# Reading a nanobody interface on a Bacillus JAB domain

The starting design is a 120-residue nanobody (VHH) directed at a JAB domain-containing protein from Bacillus, possibly a single domain of it.

Target sequence: MNEMFLTMNLNVHTEMIQAGLRNLPNEICGFLSGRNNSITTWTEMKNISSNHNTFFIHKETVEEALISIEKMSEEVIALAHSHPKTNPRPSYLDLRNHPNPTVKMVIVSFKYKNPILKCYDINKLTYKEISIFVNK

Starting nanobody: EVQLAESGGGLVEPGGSLRLSCAASGRTLYYFDLGWGRQAPGKQRELVATIGTDGDTNYVDSVKGRFTISRDNAKNTVYLQMNSLKPEDTAVYYCNARNIFLRDDDGTSWGQGTQVTVSS

The two are predicted to dock like this:
């Protein structure tokens, strides 16, 4: 099988879910970082505009998050955001605003009782779901 | 902020070659789209070659086939190999870096420039 997959530490998954619940009905966003497709850190970006698109997040907030990740000797693996009321599928705006294929997209949906997390490989206006496993 | 320093410019005859280098400091280039722009006297600066974080390259028609952009993230450096140079390539060449997570007006840095002159 030639398809890649990601892993995510349980504490990162828990932190991201808690951040999402705490901020409902607003979207959250942030970076998922680590090394070698292993996500070990969630870096939340608090957003004055309540818009997860990094183009609408204050420049200093985005830069501070990136510098923090660099200091940990990690790399951005995915840009993550939440869908408070919709399924975890990318919208047209999510696709249009995604930076490029080297960064994955993670969406956590709070539409249902149990949050649903999905990961996508994005290429311009197309996407393909990829596997992401939470390690205990 | 990323700081960019160009080198490799000079005077060359038509048909000649030059290799420009741009060293970055302050930040890793991993999540920056990179490029080379140029500004001839009396003209607006134009991007002529770009290379994305994924290695995808784009060129304007006037340099396609003659210029090759490359990047070396480990050395924090972007290059422009310029072959078959013409008098109309005469310009100040600027290195460009764009943070892929920011708007262009917020996340774009330009270097100080290096002069390329093509004349007989």
């Amino acid at each position: 099988m030639n398809e890649m997959f990601l892993t995510m530490n349980l504490n990162v998954h828990t932190e991201m879910i808690q951040a999402g619940l705490r901020n409902l009905p607003n979207e959250i966003c942030g970076f998922l970082s680590g090394r070698n497709n292993s996500i070990t850190t969630w870096t939340e970006m608090k957003n004055i505009s309540s818009n997860h698109n990094t183009f609408f997040i204050h420049k200093e907030t985005v830069e501070e998050a990136l510098i923090s990740i660099e200091k940990m000797s990690e790399e951005v693996i995915a840009l993550a955001h939440s869908h408070p009321k919709t399924n975890p599928r990318p919208s047209y705006l999510d696709l249009r605003n995604h930076p490029n294929p080297t960064v994955k997209m993670v969406i956590v949906s709070f539409k249902y009782k149990n949050p649903i997390l999905k990961c996508y490989d994005i290429n311009k206006l197309t996407y393909k779901e990829i596997s992401i496993f939470v390690n205990k | 902020e990323v700081q960019l320093a160009e080198s490799g410019g000079g005077l060359v005859e038509p048909g000649g070659s030059l290799r420009l280098s741009c060293a970055a400091s302050g930040r890793t280039l991993y999540y920056f789209d990179l490029g080379w722009g140029r500004q001839a006297p009396g003209k607006q600066r134009e991007l002529v070659a770009t290379i994305g974080t994924d290695g995808d390259t784009n060129y304007v028609d006037s340099v396609k086939g003659r210029f090759t952009i490359s990047r070396d993230n480990a050395k924090n450096t972007v290059y422009l190999q310029m072959n078959s140079l013409k008098p109309e390539d005469t310009a100040v060449y600027y290195c460009n870096a764009r943070n892929i997570f920011l708007r262009d007006d917020d996340g774009t840095s330009w270097g100080q420039g290096t002069q390329v002159t093509v004349s007989s």

Numbering runs sequentially along each chain. All structures are computed, and each binding change reflects how a structure predictor rates the variant's interface, with nothing measured.

The nanobody's CDR3 places F101 among target residues F31, L66, V76, P99 and V103. Beside it, binder I100 rests on target P99, while binder L102 lies against the target's helical K59, V62 and E63. In CDR1, R27 meets target I67 and forms a salt bridge with E70, Y30 touches target E75, and Y31 covers target L66 and E70. In CDR2, T53 hydrogen-bonds to the target's loop residues N100 and T102.

Each step mutates the incumbent, the best design so far, and is compared with it.

## Step 1: Y30F and Y31R

What happens when CDR1 receives both Y30F and Y31R?

Prediction: The pair is predicted to be damaging. Binder F30 has no stable contact where tyrosine touched target E75. Binder R31 gives up packing on target L66 and E70 for hydrogen bonds to T102 and the V76 backbone. The new bonds apparently cannot replace the aromatic packing, though either mutation could be responsible. The starting design stays.

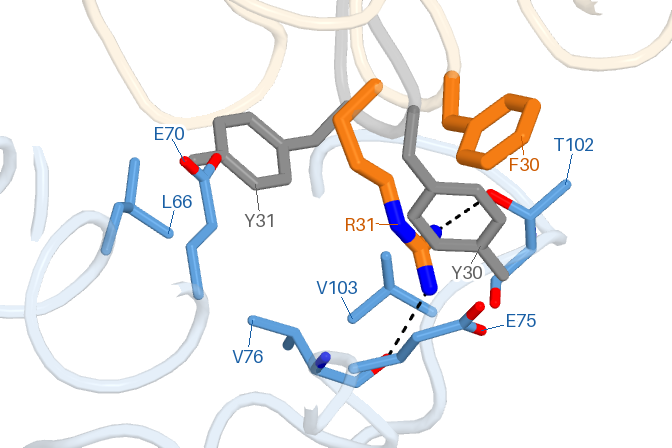
Y30F and Y31R near target L66, E70, E75, V76 and T102, with old side chains gray, new ones orange and target residues blue. In every panel, a dashed line is a polar contact in that particular model; the description keeps to bonds found in a majority of the models.

## Step 2: L102S

How does L102S in CDR3 fare?

Prediction: It is predicted to be severely damaging and is dropped. Leucine lies against target K59, V62 and E63, whereas the serine variant yields no reliable binding pose. A small polar side chain probably cannot cover the valine and the carbon stems of its charged neighbours.

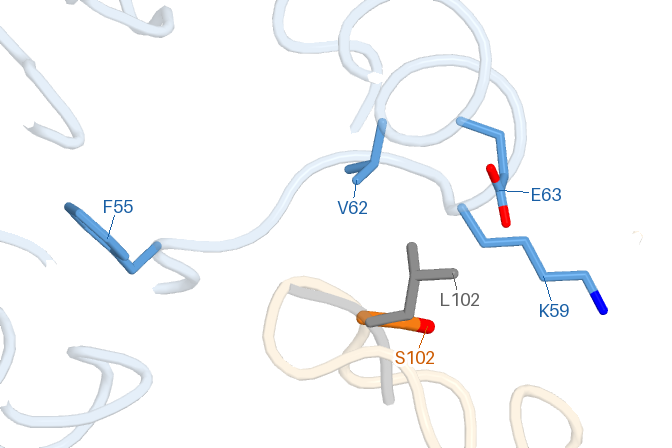
L102S beside target F55, K59, V62 and E63.

## Step 3: D54L and L102H

What follows from combining D54L in CDR2 with L102H in CDR3?

Prediction: A damaging effect is predicted, so neither is kept. Binder L54 settles against target P101 and T102, which aspartate only grazed. Binder H102 still meets target K59 and E63 but loses V62. Target E63 gains bonds to binder H102, R27 and N99. Losing nonpolar cover on the valine may outweigh these gains, but the two mutations are not separated.

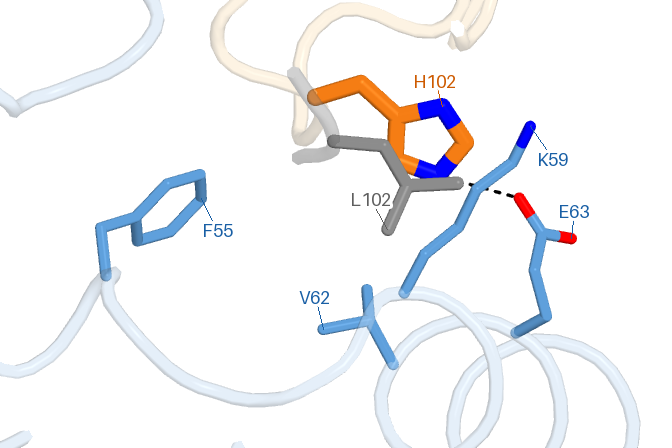
L102H beside target K59, V62 and E63.

## Step 4: T53I

What does T53I do in CDR2?

Prediction: The mutation is predicted to be tolerated, leaving the incumbent in place. Threonine's hydrogen bonds to target N100 and T102 give way to isoleucine packing on the same residues. This loop seems to accept either kind of contact.

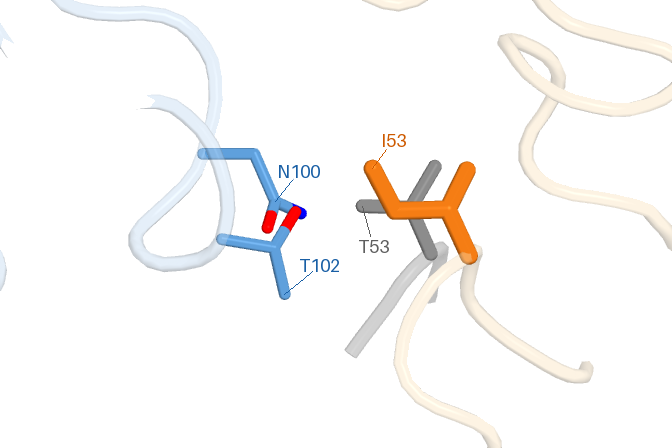
T53I next to target N100 and T102.

## Step 5: D106Q

Does D106Q in CDR3 change the picture?

Prediction: Little changes, and the mutation is predicted to be tolerated without being adopted. The bond to target K59 comes from the binder's backbone, so it survives the swap, which may explain why the negative charge is dispensable. Glutamine adds packing on K59, and binder R27 on target E70, to no clear benefit.

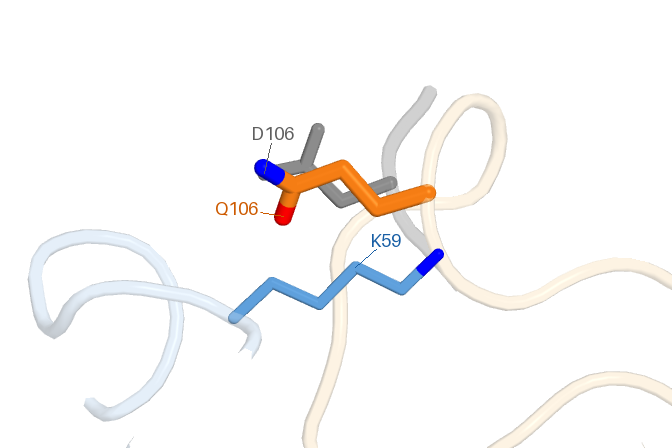
D106Q next to target K59.

## Step 6: T28P and Y31H

How does CDR1 respond to T28P together with Y31H?

Prediction: Together they are predicted to be advantageous, and this variant becomes the incumbent. Binder P28 presses on target E70, which threonine hardly reached. Binder H31 keeps target L66 but loses E70, and binder R27 adds a salt bridge to target E63. Proline may also stiffen the loop usefully, though this step alone cannot assign credit.

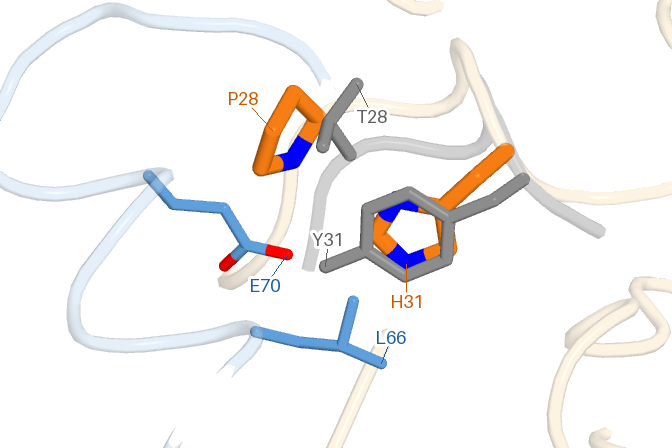
T28P and Y31H near target L66 and E70.

## Step 7: H31Y

What happens when H31Y restores the original tyrosine?

Prediction: The reversal is predicted to be advantageous and is carried forward. Both rings rest on target L66, which the larger tyrosine may cover better. Binder Y30 shifts its hydrogen bond from the backbone of target E74 to that of V76, while binder R27 loses its salt bridges to target E63 and E70. The incumbent now differs from the start only by T28P, which isolates proline as beneficial.

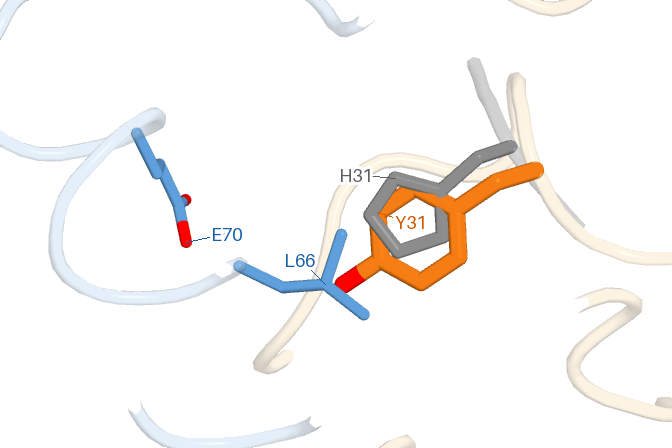
H31Y near target L66 and E70.

## Step 8: Y30K and T53Y

What comes of pairing Y30K in CDR1 with T53Y in CDR2?

Prediction: This combination is predicted to be strongly damaging and is discarded. Binder K30 only brushes target E74 and E75, losing tyrosine's packing and its bond to the V76 backbone, which binder Y31 picks up. Binder Y53 spreads over target N100, T102 and V103, bonding to T102. Elsewhere, binder R27 leaves target I67 and binder L102 leaves target E63. Either the lost ring at 30 or the added bulk at 53 could unsettle the fit.

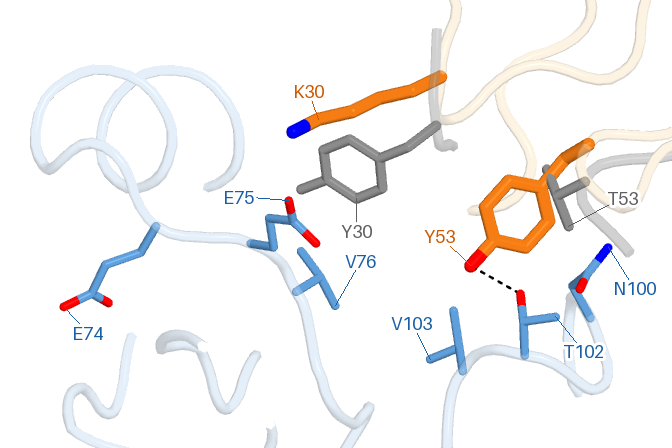
Y30K and T53Y with target E74, E75, V76, N100, T102 and V103.

## Step 9: Y30F and D54L

How do Y30F in CDR1 and D54L in CDR2 behave together?

Prediction: They are predicted to be heavily damaging, and the incumbent stands. Binder F30 loses both target E75 and the V76 backbone bond, while binder L54 gains packing on target P101. Binder Y31 again moves onto V76. The missing hydroxyl is a plausible cause, since phenylalanine's side chain cannot hydrogen-bond, but neither mutation is tested alone.

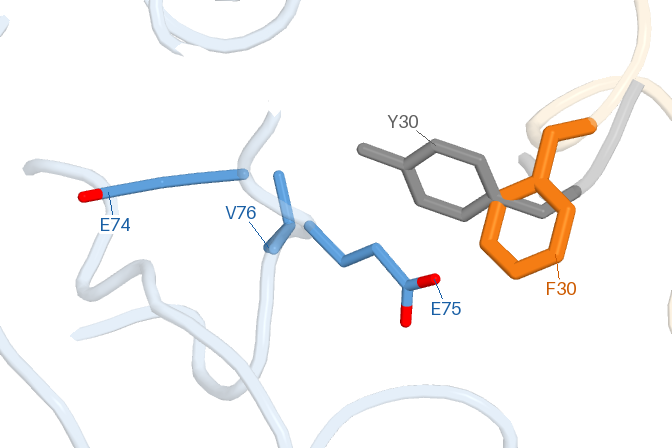
Y30F near target E74, E75 and V76.

## Step 10: R27Y

What is the effect of R27Y in CDR1?

Prediction: The effect is predicted to be severely damaging, so arginine stays. Tyrosine keeps target I67 and adds E63, but binder Y30 loses its bond to target V76, binder F101 loses target L79, and binder L102 loses target E63. Arginine's flexibility and positive charge may suit this acidic helix better, even without a steady salt bridge.

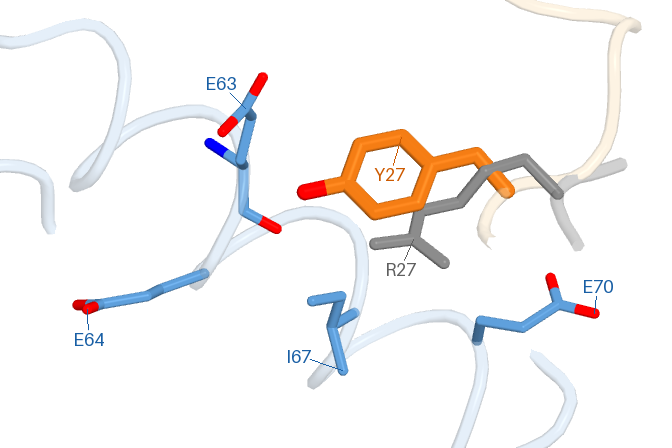
R27Y beside target E63, E64, I67 and E70.

## Step 11: G26F

How does G26F fare at the edge of CDR1?

Prediction: It is predicted to be highly damaging and is not kept. Glycine lies just within reach of target E70, and phenylalanine finds no lasting partner. Binder R27 regains its salt bridge to E70, while binder F101 loses target L79. These contacts hardly explain so large a drop; the loop may need glycine's backbone freedom.

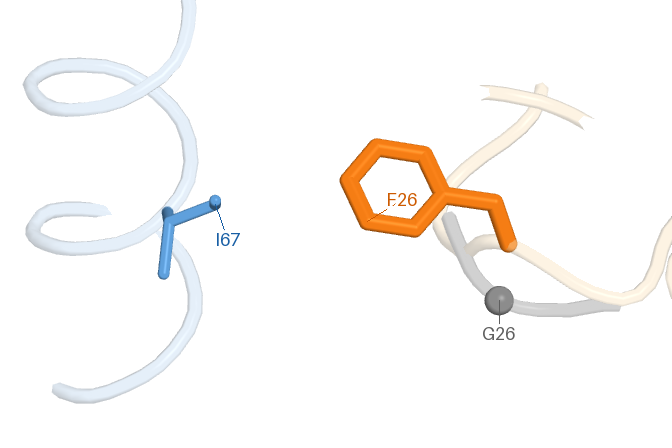
G26F near target I67.

## Step 12: I100T

What does I100T bring to CDR3?

Prediction: An advantageous change is predicted, making this the new incumbent. Threonine keeps isoleucine's contact with target P99 and also packs against and hydrogen-bonds to target N100. Binder T53 gains packing on that asparagine too, although binder F101 loses target L79. A small branched side chain with a hydroxyl seems well matched to a proline beside a polar amide.

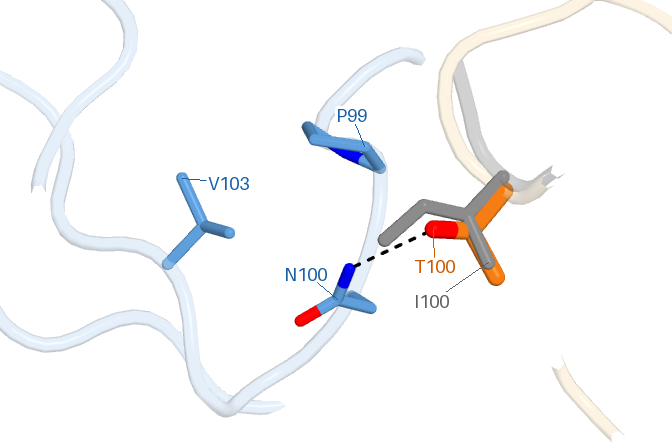
I100T beside target P99, N100 and V103.

## Step 13: Y30R

What happens with Y30R in CDR1?

Prediction: Arginine is predicted to be damaging here, and tyrosine is retained. Binder R30 packs on target E75 and forms a salt bridge with it, but the bond to the V76 backbone passes to binder Y31. Charge pairing on an exposed surface appears to be worth less than tyrosine's combined packing and backbone bond.

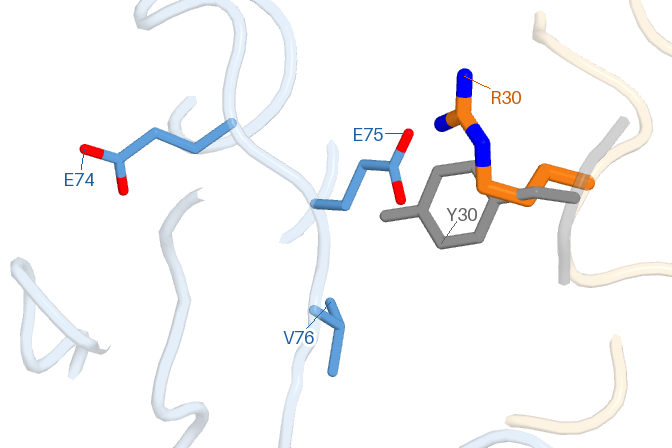
Y30R near target E74, E75 and V76.

## Step 14: T100V

How does T100V in CDR3 compare?

Prediction: The swap is predicted to be damaging, so threonine remains. Valine keeps target P99 but loses target N100, on which binder T53 also stops packing. New contacts with target E70, T54 and F55 do not compensate. Because valine has nearly threonine's shape, the hydroxyl is the likely source of the advantage.

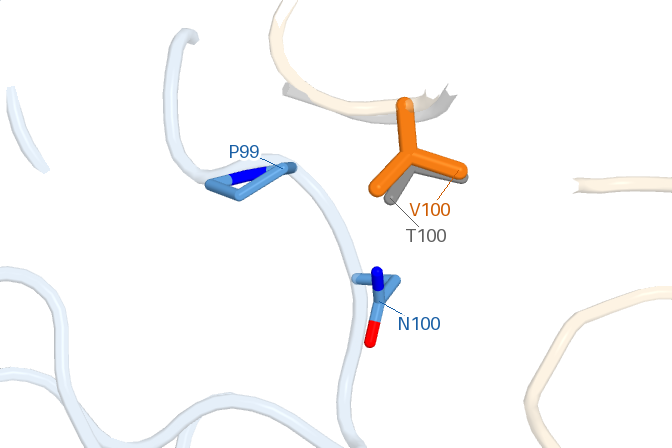
T100V beside target P99 and N100.

## Step 15: R103S

What follows from R103S in CDR3?

Prediction: Serine is predicted to be tolerated, and the incumbent is unchanged. Arginine's hydrogen bond to target N97 disappears with nothing stable in its place, suggesting that this bond contributes little.

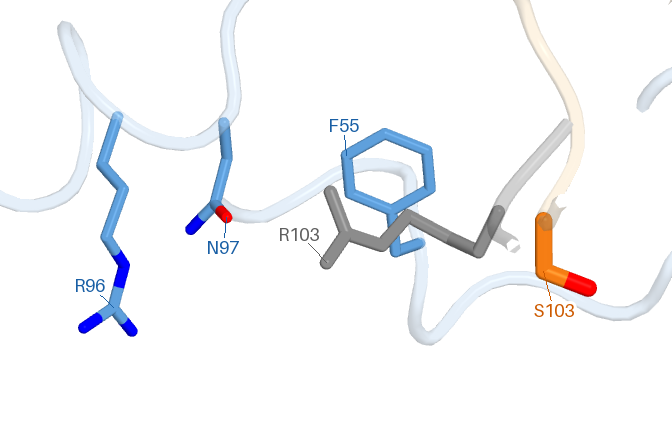
R103S near target F55, R96 and N97.

## Step 16: L102I and D106S

How does CDR3 take L102I combined with D106S?

Prediction: Both together are predicted to be tolerated, but they do not displace the incumbent. Binder I102 keeps target K59 and V62 and adds E63, while binder S106 preserves the packing and backbone bond to K59. Isoleucine presumably supplies much the same nonpolar surface as leucine.

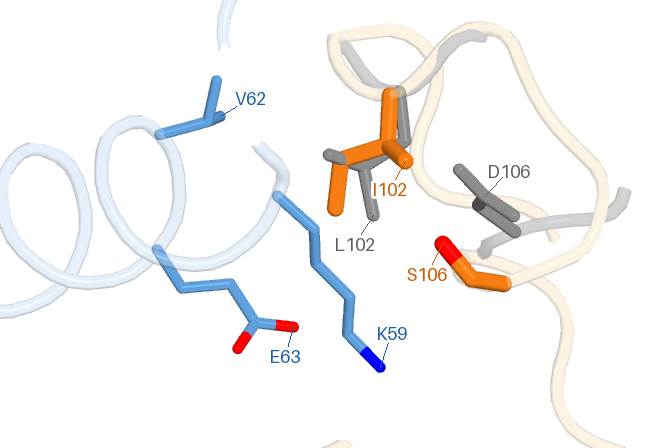
L102I and D106S beside target K59, V62 and E63.

## The resulting design

The best design is the one from step 12, carrying T28P and I100T. It is predicted to bind far better than the start, with a confidently modelled interface.

Final nanobody: EVQLAESGGGLVEPGGSLRLSCAASGRPLYYFDLGWGRQAPGKQRELVATIGTDGDTNYVDSVKGRFTISRDNAKNTVYLQMNSLKPEDTAVYYCNARNTFLRDDDGTSWGQGTQVTVSS

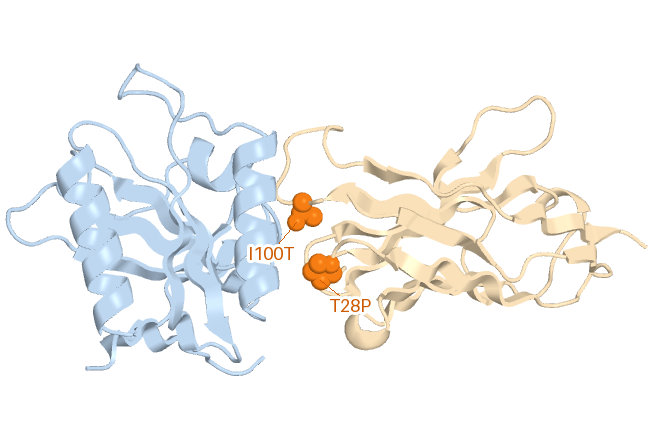
The final complex, with the target pale blue, the binder pale orange and side chains that differ from the start as orange spheres.

## What this target wants

The predictions favor a hydrophobic centre with well-placed hydrogen bonds around it. Binder F101 fills the patch formed by target F31, L66, V76, P99 and V103, although it is never mutated, so its importance is inferred from contacts. Binder position 102 favors leucine or isoleucine against target K59 and V62. Position 100 favors threonine, whose hydroxyl can reach target N100.

In CDR1, the predictions favor glycine at 26, arginine at 27 against target I67, and proline at 28 against target E70. Tyrosine is preferred at 30, for target E75 and the V76 backbone, and at 31, for target L66. Binder positions 53, 103 and 106 show some freedom, accepting isoleucine, serine and glutamine respectively.

The changes to avoid are an aromatic ring at binder 26 or 27, a small polar residue at 102, a purely nonpolar one at 100, and trading Y30 for a charge pair. Extra salt bridges alone are a poor guide to predicted binding on this surface.